Designing a nanobody against the damage-inducible protein DinB

Target, DinB from the Bacteroidota/Chlorobiota group: MKEHFLKLFEYNNWANNKILEIILKENDFPQIALKYFSHLLIAEKTWMVRIKSKEVPSNDFWPEISKNEFRELINKNINEYLELINNSNDKLFDEKIKYKTSKGIEFDSTLKDILTHISMHSMYHRGQVNTALRNSGLEPVNIDFITYTRI

Starting nanobody, numbered sequentially along the chain: QVQLVESGGGLVQAGGSLRLSCAASESLDSIFAMGWFRQAPGPEREFVATIIPGNGKTYYRNSVKGRFTISRDNAKNTVYLQMNNMKPEDTAVYYCAAFVLDEETDDNLEAYWGQGTQVTVSS

In silico complex, binder last:
Amino acid sequence: MKEHFLKLFEYNNWANNKILEIILKENDFPQIALKYFSHLLIAEKTWMVRIKSKEVPSNDFWPEISKNEFRELINKNINEYLELINNSNDKLFDEKIKYKTSKGIEFDSTLKDILTHISMHSMYHRGQVNTALRNSGLEPVNIDFITYTRI
Amino acid sequence: QVQLVESGGGLVQAGGSLRLSCAASESLDSIFAMGWFRQAPGPEREFVATIIPGNGKTYYRNSVKGRFTISRDNAKNTVYLQMNNMKPEDTAVYYCAAFVLDEETDDNLEAYWGQGTQVTVSS
């Protein structure tokens, strides 16, 4: 289970960096695509706070993040997730974590379900980044997981 | 549900000016972002300008920066695009778009589009 999550989150980092490359290169990168990319990175950060059973400090899940700040956020997020996964085992992956939603409603979920959710959620929103790119006359980024596995 | 009604399109000579309006069926305070997109003859649509109604921040495609101005009138629930010093390459169908947070999920933006208004810039 550990090796699977390491691969998923290494892919997640690769995909986020592919989008960052276009953000830094493209003068006319659309603001809606930036908002989706900010949102997915903030969601990754927010879930790490929830995994640590801490209170989420902000209601702004759609912040404006500067192009220079994206690299720092991507790097901080992946470093924290790889550390968590490397220090985990099958027992810890099945452990339930209590957290609150943005609406203050309490839930618990297993660590493995949370990590799976983050991987899927980030890919879902990267799809929306690509839709926003296409709607703005830019080429979508090839970030298919299976493409990554062939590198 | 947000309905958007564009107006103000038409024919203008190069160097001329045109003002587009987009009236929203909802208060601008409930809208995360509004903007203008355009589609020239051909398949590709492009971003033109965006405004964040909550703080008034604006963003422009580089090719229109300094020539086009996006603005808002909260009392009329309307966003405007003032297009000055127009060029033949500005010829397109212009679409107003509104992006609204999905209150059920807090995780998505729902996009609403107007029907488009034709803008033609003659030489």
């Amino acid at each position: 289970m550990k090796e699977h999550f390491l691969k998923l989150f290494e892919y997640n980092n690769w995909a986020n960096n592919k989008i960052l490359e276009i953000i830094l290169k493209e003068n006319d990168f659309p603001q809606i695509a930036l908002k989706y990319f900010s949102h997915l990175l903030i969601a990754e950060k927010t879930w790490m706070v929830r995994i640590k059973s801490k209170e989420v400090p902000s209601n702004d899940f759609w912040p404006e993040i500067s192009k220079n700040e994206f690299r720092e956020l991507i790097n901080k997020n992946i470093n924290e997730y790889l550390e968590l996964i490397n220090n985990s085992n099958d027992k810890l992956f099945d452990e339930k974590i209590k957290y609150k939603t943005s609406k203050g409603i309490e839930f618990d979920s297993t660590l493995k379900d949370i990590l799976t959710h983050i991987s899927m959620h980030s890919m879902y929103h990267r799809g929306q980044v690509n839709t926003a790119l296409r709607n703005s006359g830019l080429e979508p980024v090839n970030i298919d997981f299976i493409t990554y596995t062939r590198i | 549900q947000v309905q958007l009604v564009e107006s103000g399109g038409g024919l203008v000579q190069a160097g001329g000016s045109l003002r587009l309006s987009c009236a929203a069926s909802e208060s601008l305070d409930s809208i995360f972002a509004m903007g203008w997109f355009r589609q020239a003859p051909g398949p590709e649509r492009e971003f033109v300008a965006t405004i964040i109604p909550g703080n008034g921040k604006t963003y422009y495609r580089n090719s229109v920066k300094g020539r086009f101005t996006i603005s808002r009138d909260n009392a009329k629930n309307t966003v405007y695009l003032q297009m000055n010093n127009m060029k033949p390459e500005d010829t397109a169908v212009y679409y107003c778009a509104a992006f609204v947070l999905d209150e059920e999920t807090d995780d998505n933006l729902e996009a609403y589009w107007g029907q488009g208004t034709q803008v033609t810039v003659s030489s």

All structures and binding effects described here are computer predictions, not measurements.

Candidate 1. The L109W variant is predicted to associate with the target less readily than the starting design. In the binder's CDR3 loop, Leu109 rests against target Tyr36 and Trp62, and its backbone hydrogen-bonds to Tyr36. The variant cannot be placed reliably on the target, so we can only infer that tryptophan is too bulky here.

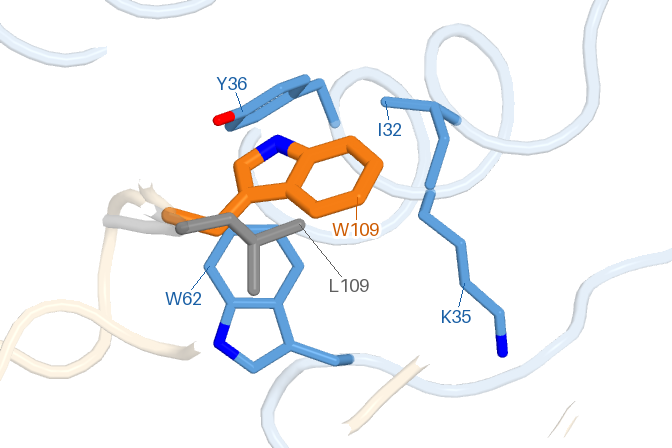
L109W overlaid on the earlier pose, with the old side chain gray, the new one orange, and target Ile32, Lys35, Tyr36 and Trp62 blue. These views use one predicted model apiece and draw its polar contacts as dashes; only those that persist from model to model count as bonds in the text.

Candidate 2. A33L/L101P is likely detrimental to binding, relative to the starting design. Ala33 in CDR1 only grazes target Ile32, while Leu101 in CDR3 lies against target Trp62. Proline could remove that contact or bend the loop, but the variant's pose is uncertain, and this comparison cannot separate the two replacements.

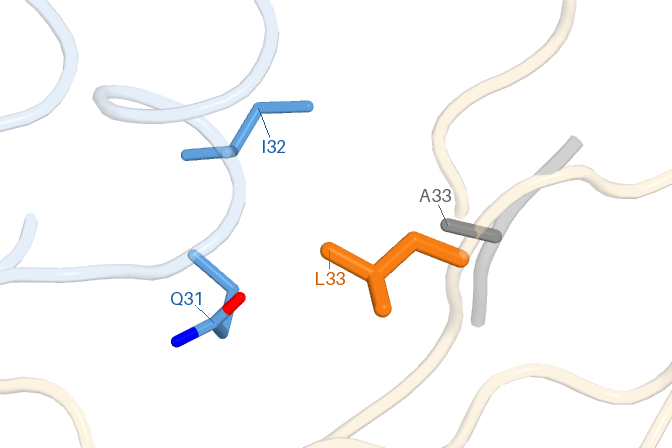
The A33L replacement beside target Gln31 and Ile32.

Candidate 3. With D106Y/L109V included, the binder is expected to underperform the starting design. Asp106 in CDR3 sits just within reach of target His39, Trp62 and Lys103. Tyrosine trades its charge for bulk, while valine shortens the side chain that meets target Tyr36 and Trp62. Either could hurt, and no dependable pose emerges to suggest which.

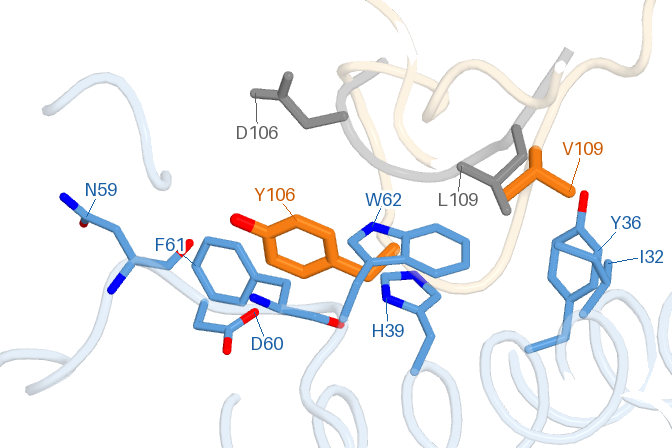
D106Y/L109V overlaid on the earlier pose, near target Tyr36, His39 and Trp62.

Candidate 4. With F32W/A33V in place, the modelled binder appears to fall short of the starting design. Phe32 in CDR1 leans on target Lys35 and Trp62. Enlarging both it and its neighbor may crowd the interface, although the new geometry is too uncertain to confirm this.

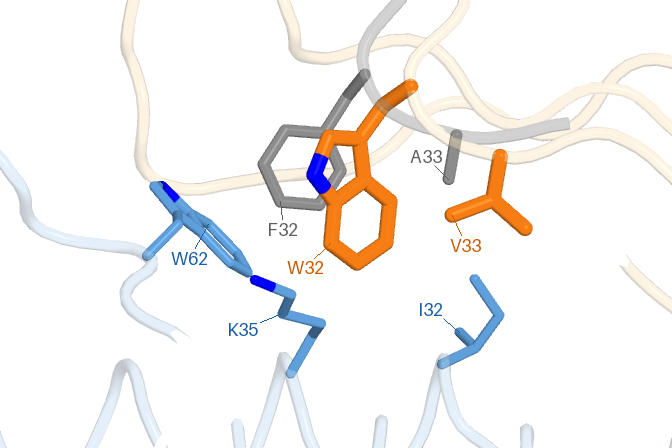
F32W/A33V with target Ile32, Lys35 and Trp62.

Candidate 5. For F32D/F99I, we expect weaker binding than for the starting design. The binder gives up the aromatic rings of Phe32, against target Lys35 and Trp62, and of Phe99 in CDR3, against target Ile32. Lost nonpolar contact is a plausible cause, but the variant has no trustworthy pose to inspect.

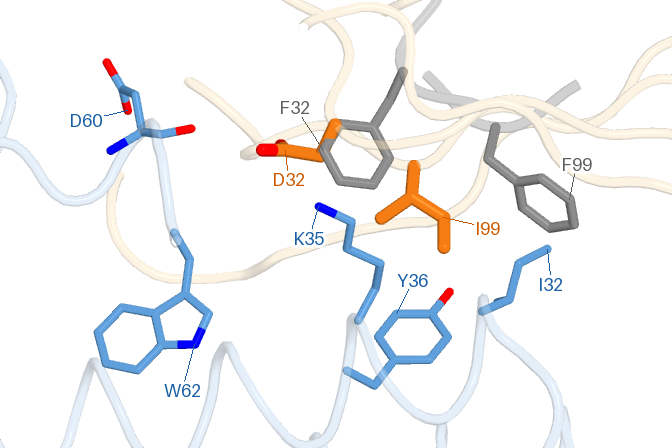
F32D/F99I with target Ile32, Lys35, Tyr36 and Trp62.

Candidate 6. A33L, placed alone in the starting design, shifts predicted binding favorably. Where alanine hardly reaches target Ile32, leucine settles against both Gln31 and Ile32, apparently filling spare room. This points to L101P as the liability in candidate 2 and shows how a paired change can hide a useful replacement. A33L is carried forward.

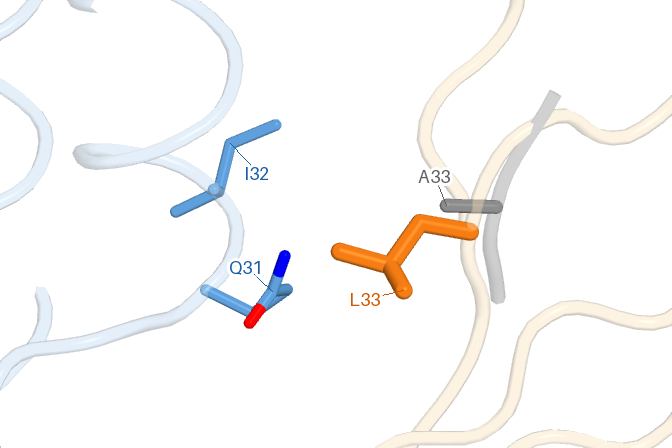
A33L with target Gln31 and Ile32.

Candidate 7. The F32G/D107N variant is predicted to associate less readily than the best design so far. Asp107 in CDR3 hydrogen-bonds to target His39, His121 and His125. Asparagine removes its charge, while glycine removes the ring that meets target Lys35 and Trp62. Both losses could matter, but the variant's placement is unresolved.

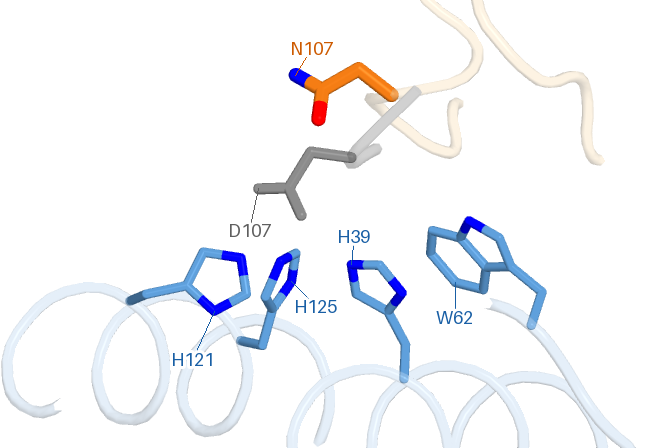
D107N overlaid on the earlier pose, among target His39, Trp62, His121 and His125.

Candidate 8. F99W is likely beneficial for binding, relative to the best design so far. Tryptophan keeps the contact with target Ile32, and its broader ring may cover that nonpolar side chain better. Elsewhere, binder Asp106 gains a hydrogen bond to target Ser102, and binder Arg61 no longer rests against target Asp28. F99W is kept alongside A33L.

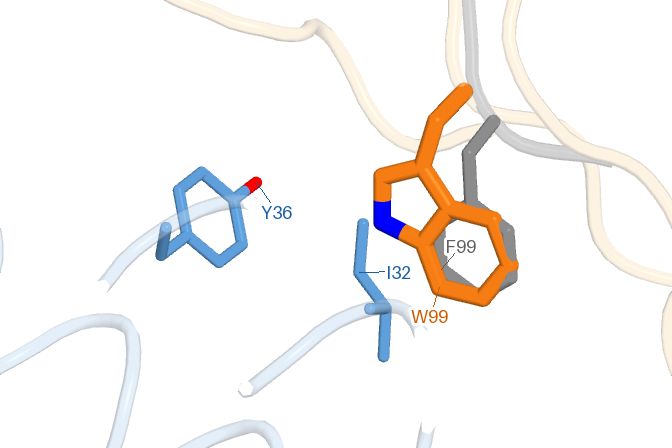
F99W with target Ile32 and Tyr36.

Candidate 9. As long as it carries Y59D/E104L, the binder is expected to fall far below the best design so far. Tyr59 in CDR2 lies against target Gln31 and hydrogen-bonds to Glu64, whereas aspartate loses the bond and scarcely reaches Gln31. Position 104 in CDR3 only brushes target Lys103, before and after. The contacts make Y59D the likelier cause, though it is not tested alone.

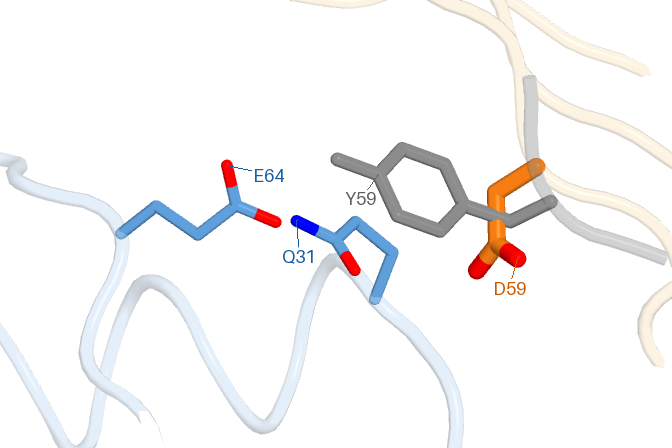
Y59D with target Gln31 and Glu64.

Candidate 10. With D107N/L109V in place, the modelled binder appears much weaker than the best design so far. Asn107 retains the backbone hydrogen bond to target His125 but loses aspartate's side-chain bonds to the histidine cluster. Val109 still touches target Tyr36 and Trp62, without the backbone bond to Tyr36. Binder Asp106 also loses its backbone bond to Trp62, suggesting that these seemingly conservative replacements together unsettle the loop.

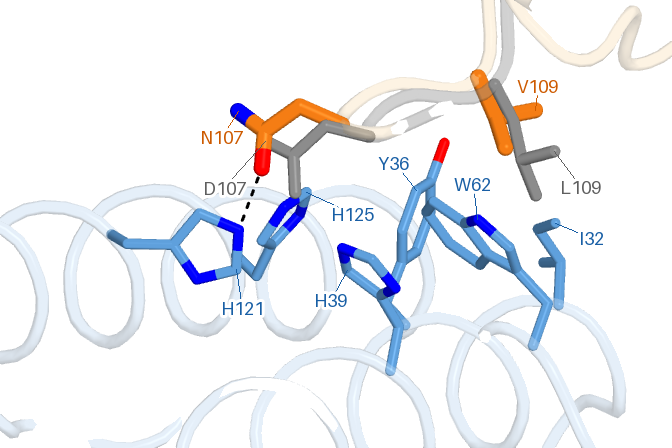
D107N/L109V with target Tyr36, His39, Trp62, His121 and His125.

Candidate 11. For D106W, we expect binding on par with the best design so far. Aspartate forms a salt bridge with target Lys103 and a hydrogen bond to Ser102. Tryptophan gives these up but lies against Ser102 and preserves the backbone bond to target Trp62. The new surface contact may offset the polar losses. With no clear gain, Asp106 stays.

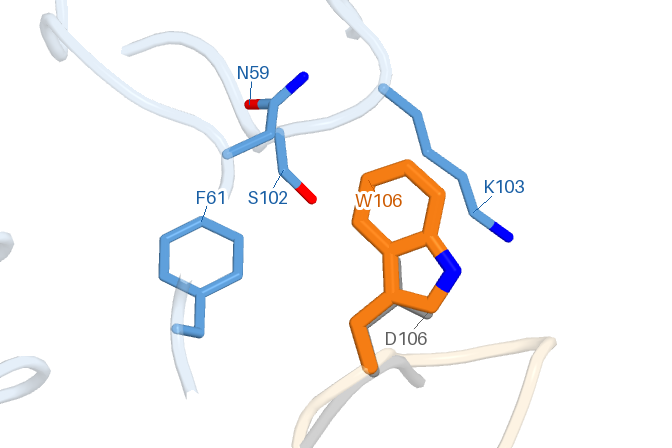
D106W with target Asn59, Phe61, Ser102 and Lys103.

Candidate 12. I52E, introduced into the best design so far, shifts predicted binding favorably. Ile52 in CDR2 makes only glancing contact with target Lys35, while glutamate forms a salt bridge with it. Framework Trp113 also comes to rest on target Asn135. These gains seem to outweigh the nearby negative charge of target Glu64 and the loss of hydrogen bonds from binder Tyr59 to Glu64 and from binder Asp106 to target Ser102. I52E is carried forward.

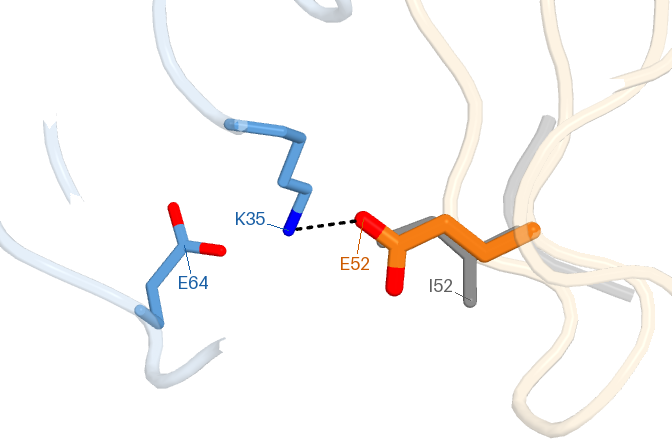
I52E with target Lys35 and Glu64.

Candidate 13. The Y59W/E110Y variant is predicted to associate more readily than the best design so far. Trp59 keeps tyrosine's contact with target Gln31, reaches Leu34 and hydrogen-bonds to the backbone of Phe29. Binder Thr50 and Glu52 also gain hydrogen bonds to Gln31. Position 110 in CDR3 has no lasting target contact in either form. The visible gains center on Trp59, but an indirect contribution from Tyr110 cannot be excluded. Both are kept.

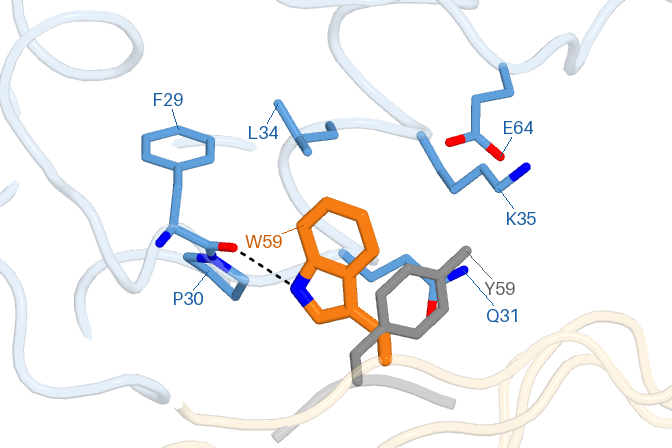
Y59W with target Phe29, Pro30, Gln31 and Leu34.

Candidate 14. F32Y is likely detrimental to binding, relative to the best design so far. Tyrosine keeps the ring contacts with target Lys35 and Trp62 and adds hydrogen bonds to Lys35 and the Trp62 backbone. However, binder Thr50 and Glu52 lose their bonds to target Gln31, and binder Trp59 parts from target Leu34. Accommodating the hydroxyl may disturb CDR2, so that a local gain costs more elsewhere.

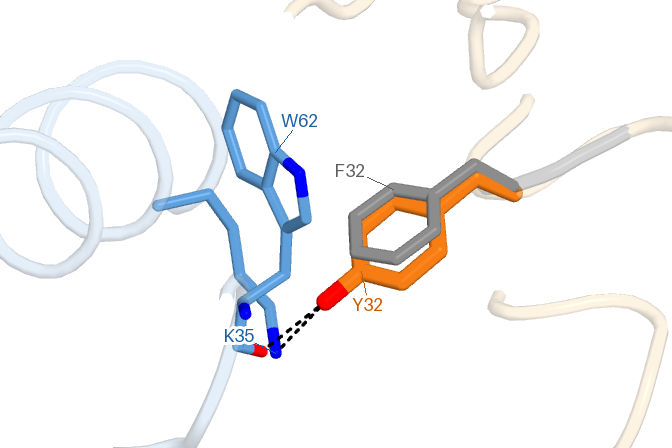
F32Y with target Lys35 and Trp62.

Candidate 15. With D106N/L109I included, the binder is expected to trail the best design so far by a wide margin. In that design, Asp106 pairs with target Lys103 and again hydrogen-bonds to Ser102, while asparagine keeps only the backbone bond to Trp62. Ile109 still meets target Tyr36 and Trp62 but loses the backbone bond to Tyr36. Since D106W is tolerated, suspicion falls on isoleucine, which like valine branches close to the backbone, though neither is tested alone.

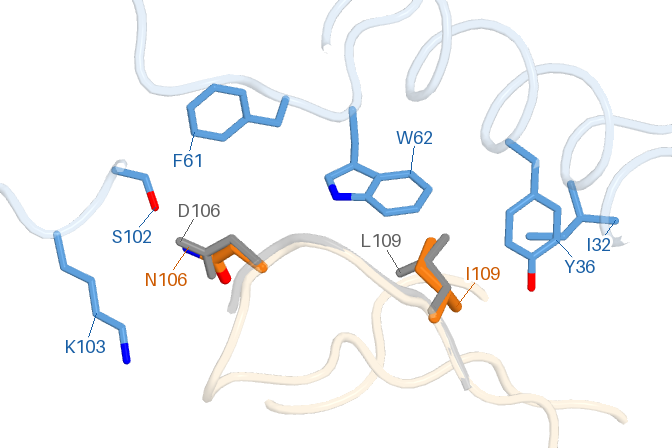
D106N/L109I with target Tyr36, Trp62, Ser102 and Lys103.

The best design overall carries A33L/I52E/Y59W/F99W/E110Y. It is predicted to bind far better than the starting nanobody, and its interface is modelled with confidence.

Its sequence is: QVQLVESGGGLVQAGGSLRLSCAASESLDSIFLMGWFRQAPGPEREFVATIEPGNGKTWYRNSVKGRFTISRDNAKNTVYLQMNNMKPEDTAVYYCAAWVLDEETDDNLYAYWGQGTQVTVSS

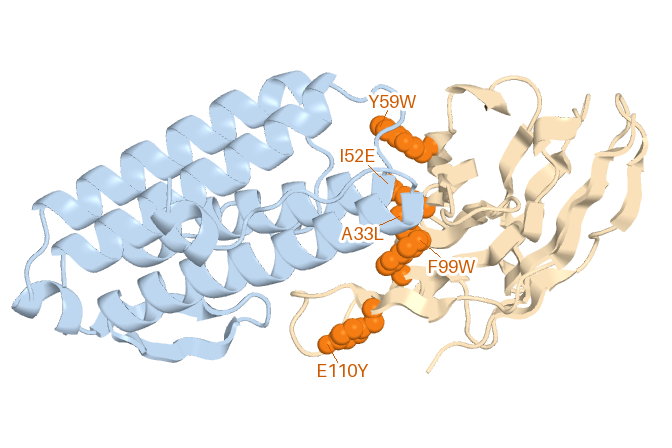
The whole complex, with the target pale blue, the binder pale orange and the side chains that differ from the start as orange spheres.

The predictions favor a binder that covers the target helix around Gln31 to Lys35 with substantial nonpolar side chains: leucine at binder position 33 and tryptophans at 59 and 99. They also favor glutamate at 52, to pair with target Lys35, and phenylalanine at 32, against Lys35 and Trp62.

In CDR3, they favor keeping Asp107 at the target's histidine cluster, Leu109 against target Tyr36 and Trp62, and Leu101 against Trp62. Position 106 is more permissive, accepting aspartate or tryptophan. Binder Asn108 bonds to target Tyr124 and Gln128, and the framework meets target Asp28, Asn135 and Gly137, though no replacement tests these contacts directly.

The models argue against tryptophan at binder position 109, proline at 101 and tyrosine at 32. On the less direct evidence of paired replacements, they also discourage neutralizing Asp107, putting valine or isoleucine at 109, and removing the aromatic rings at 32, 59 or 99.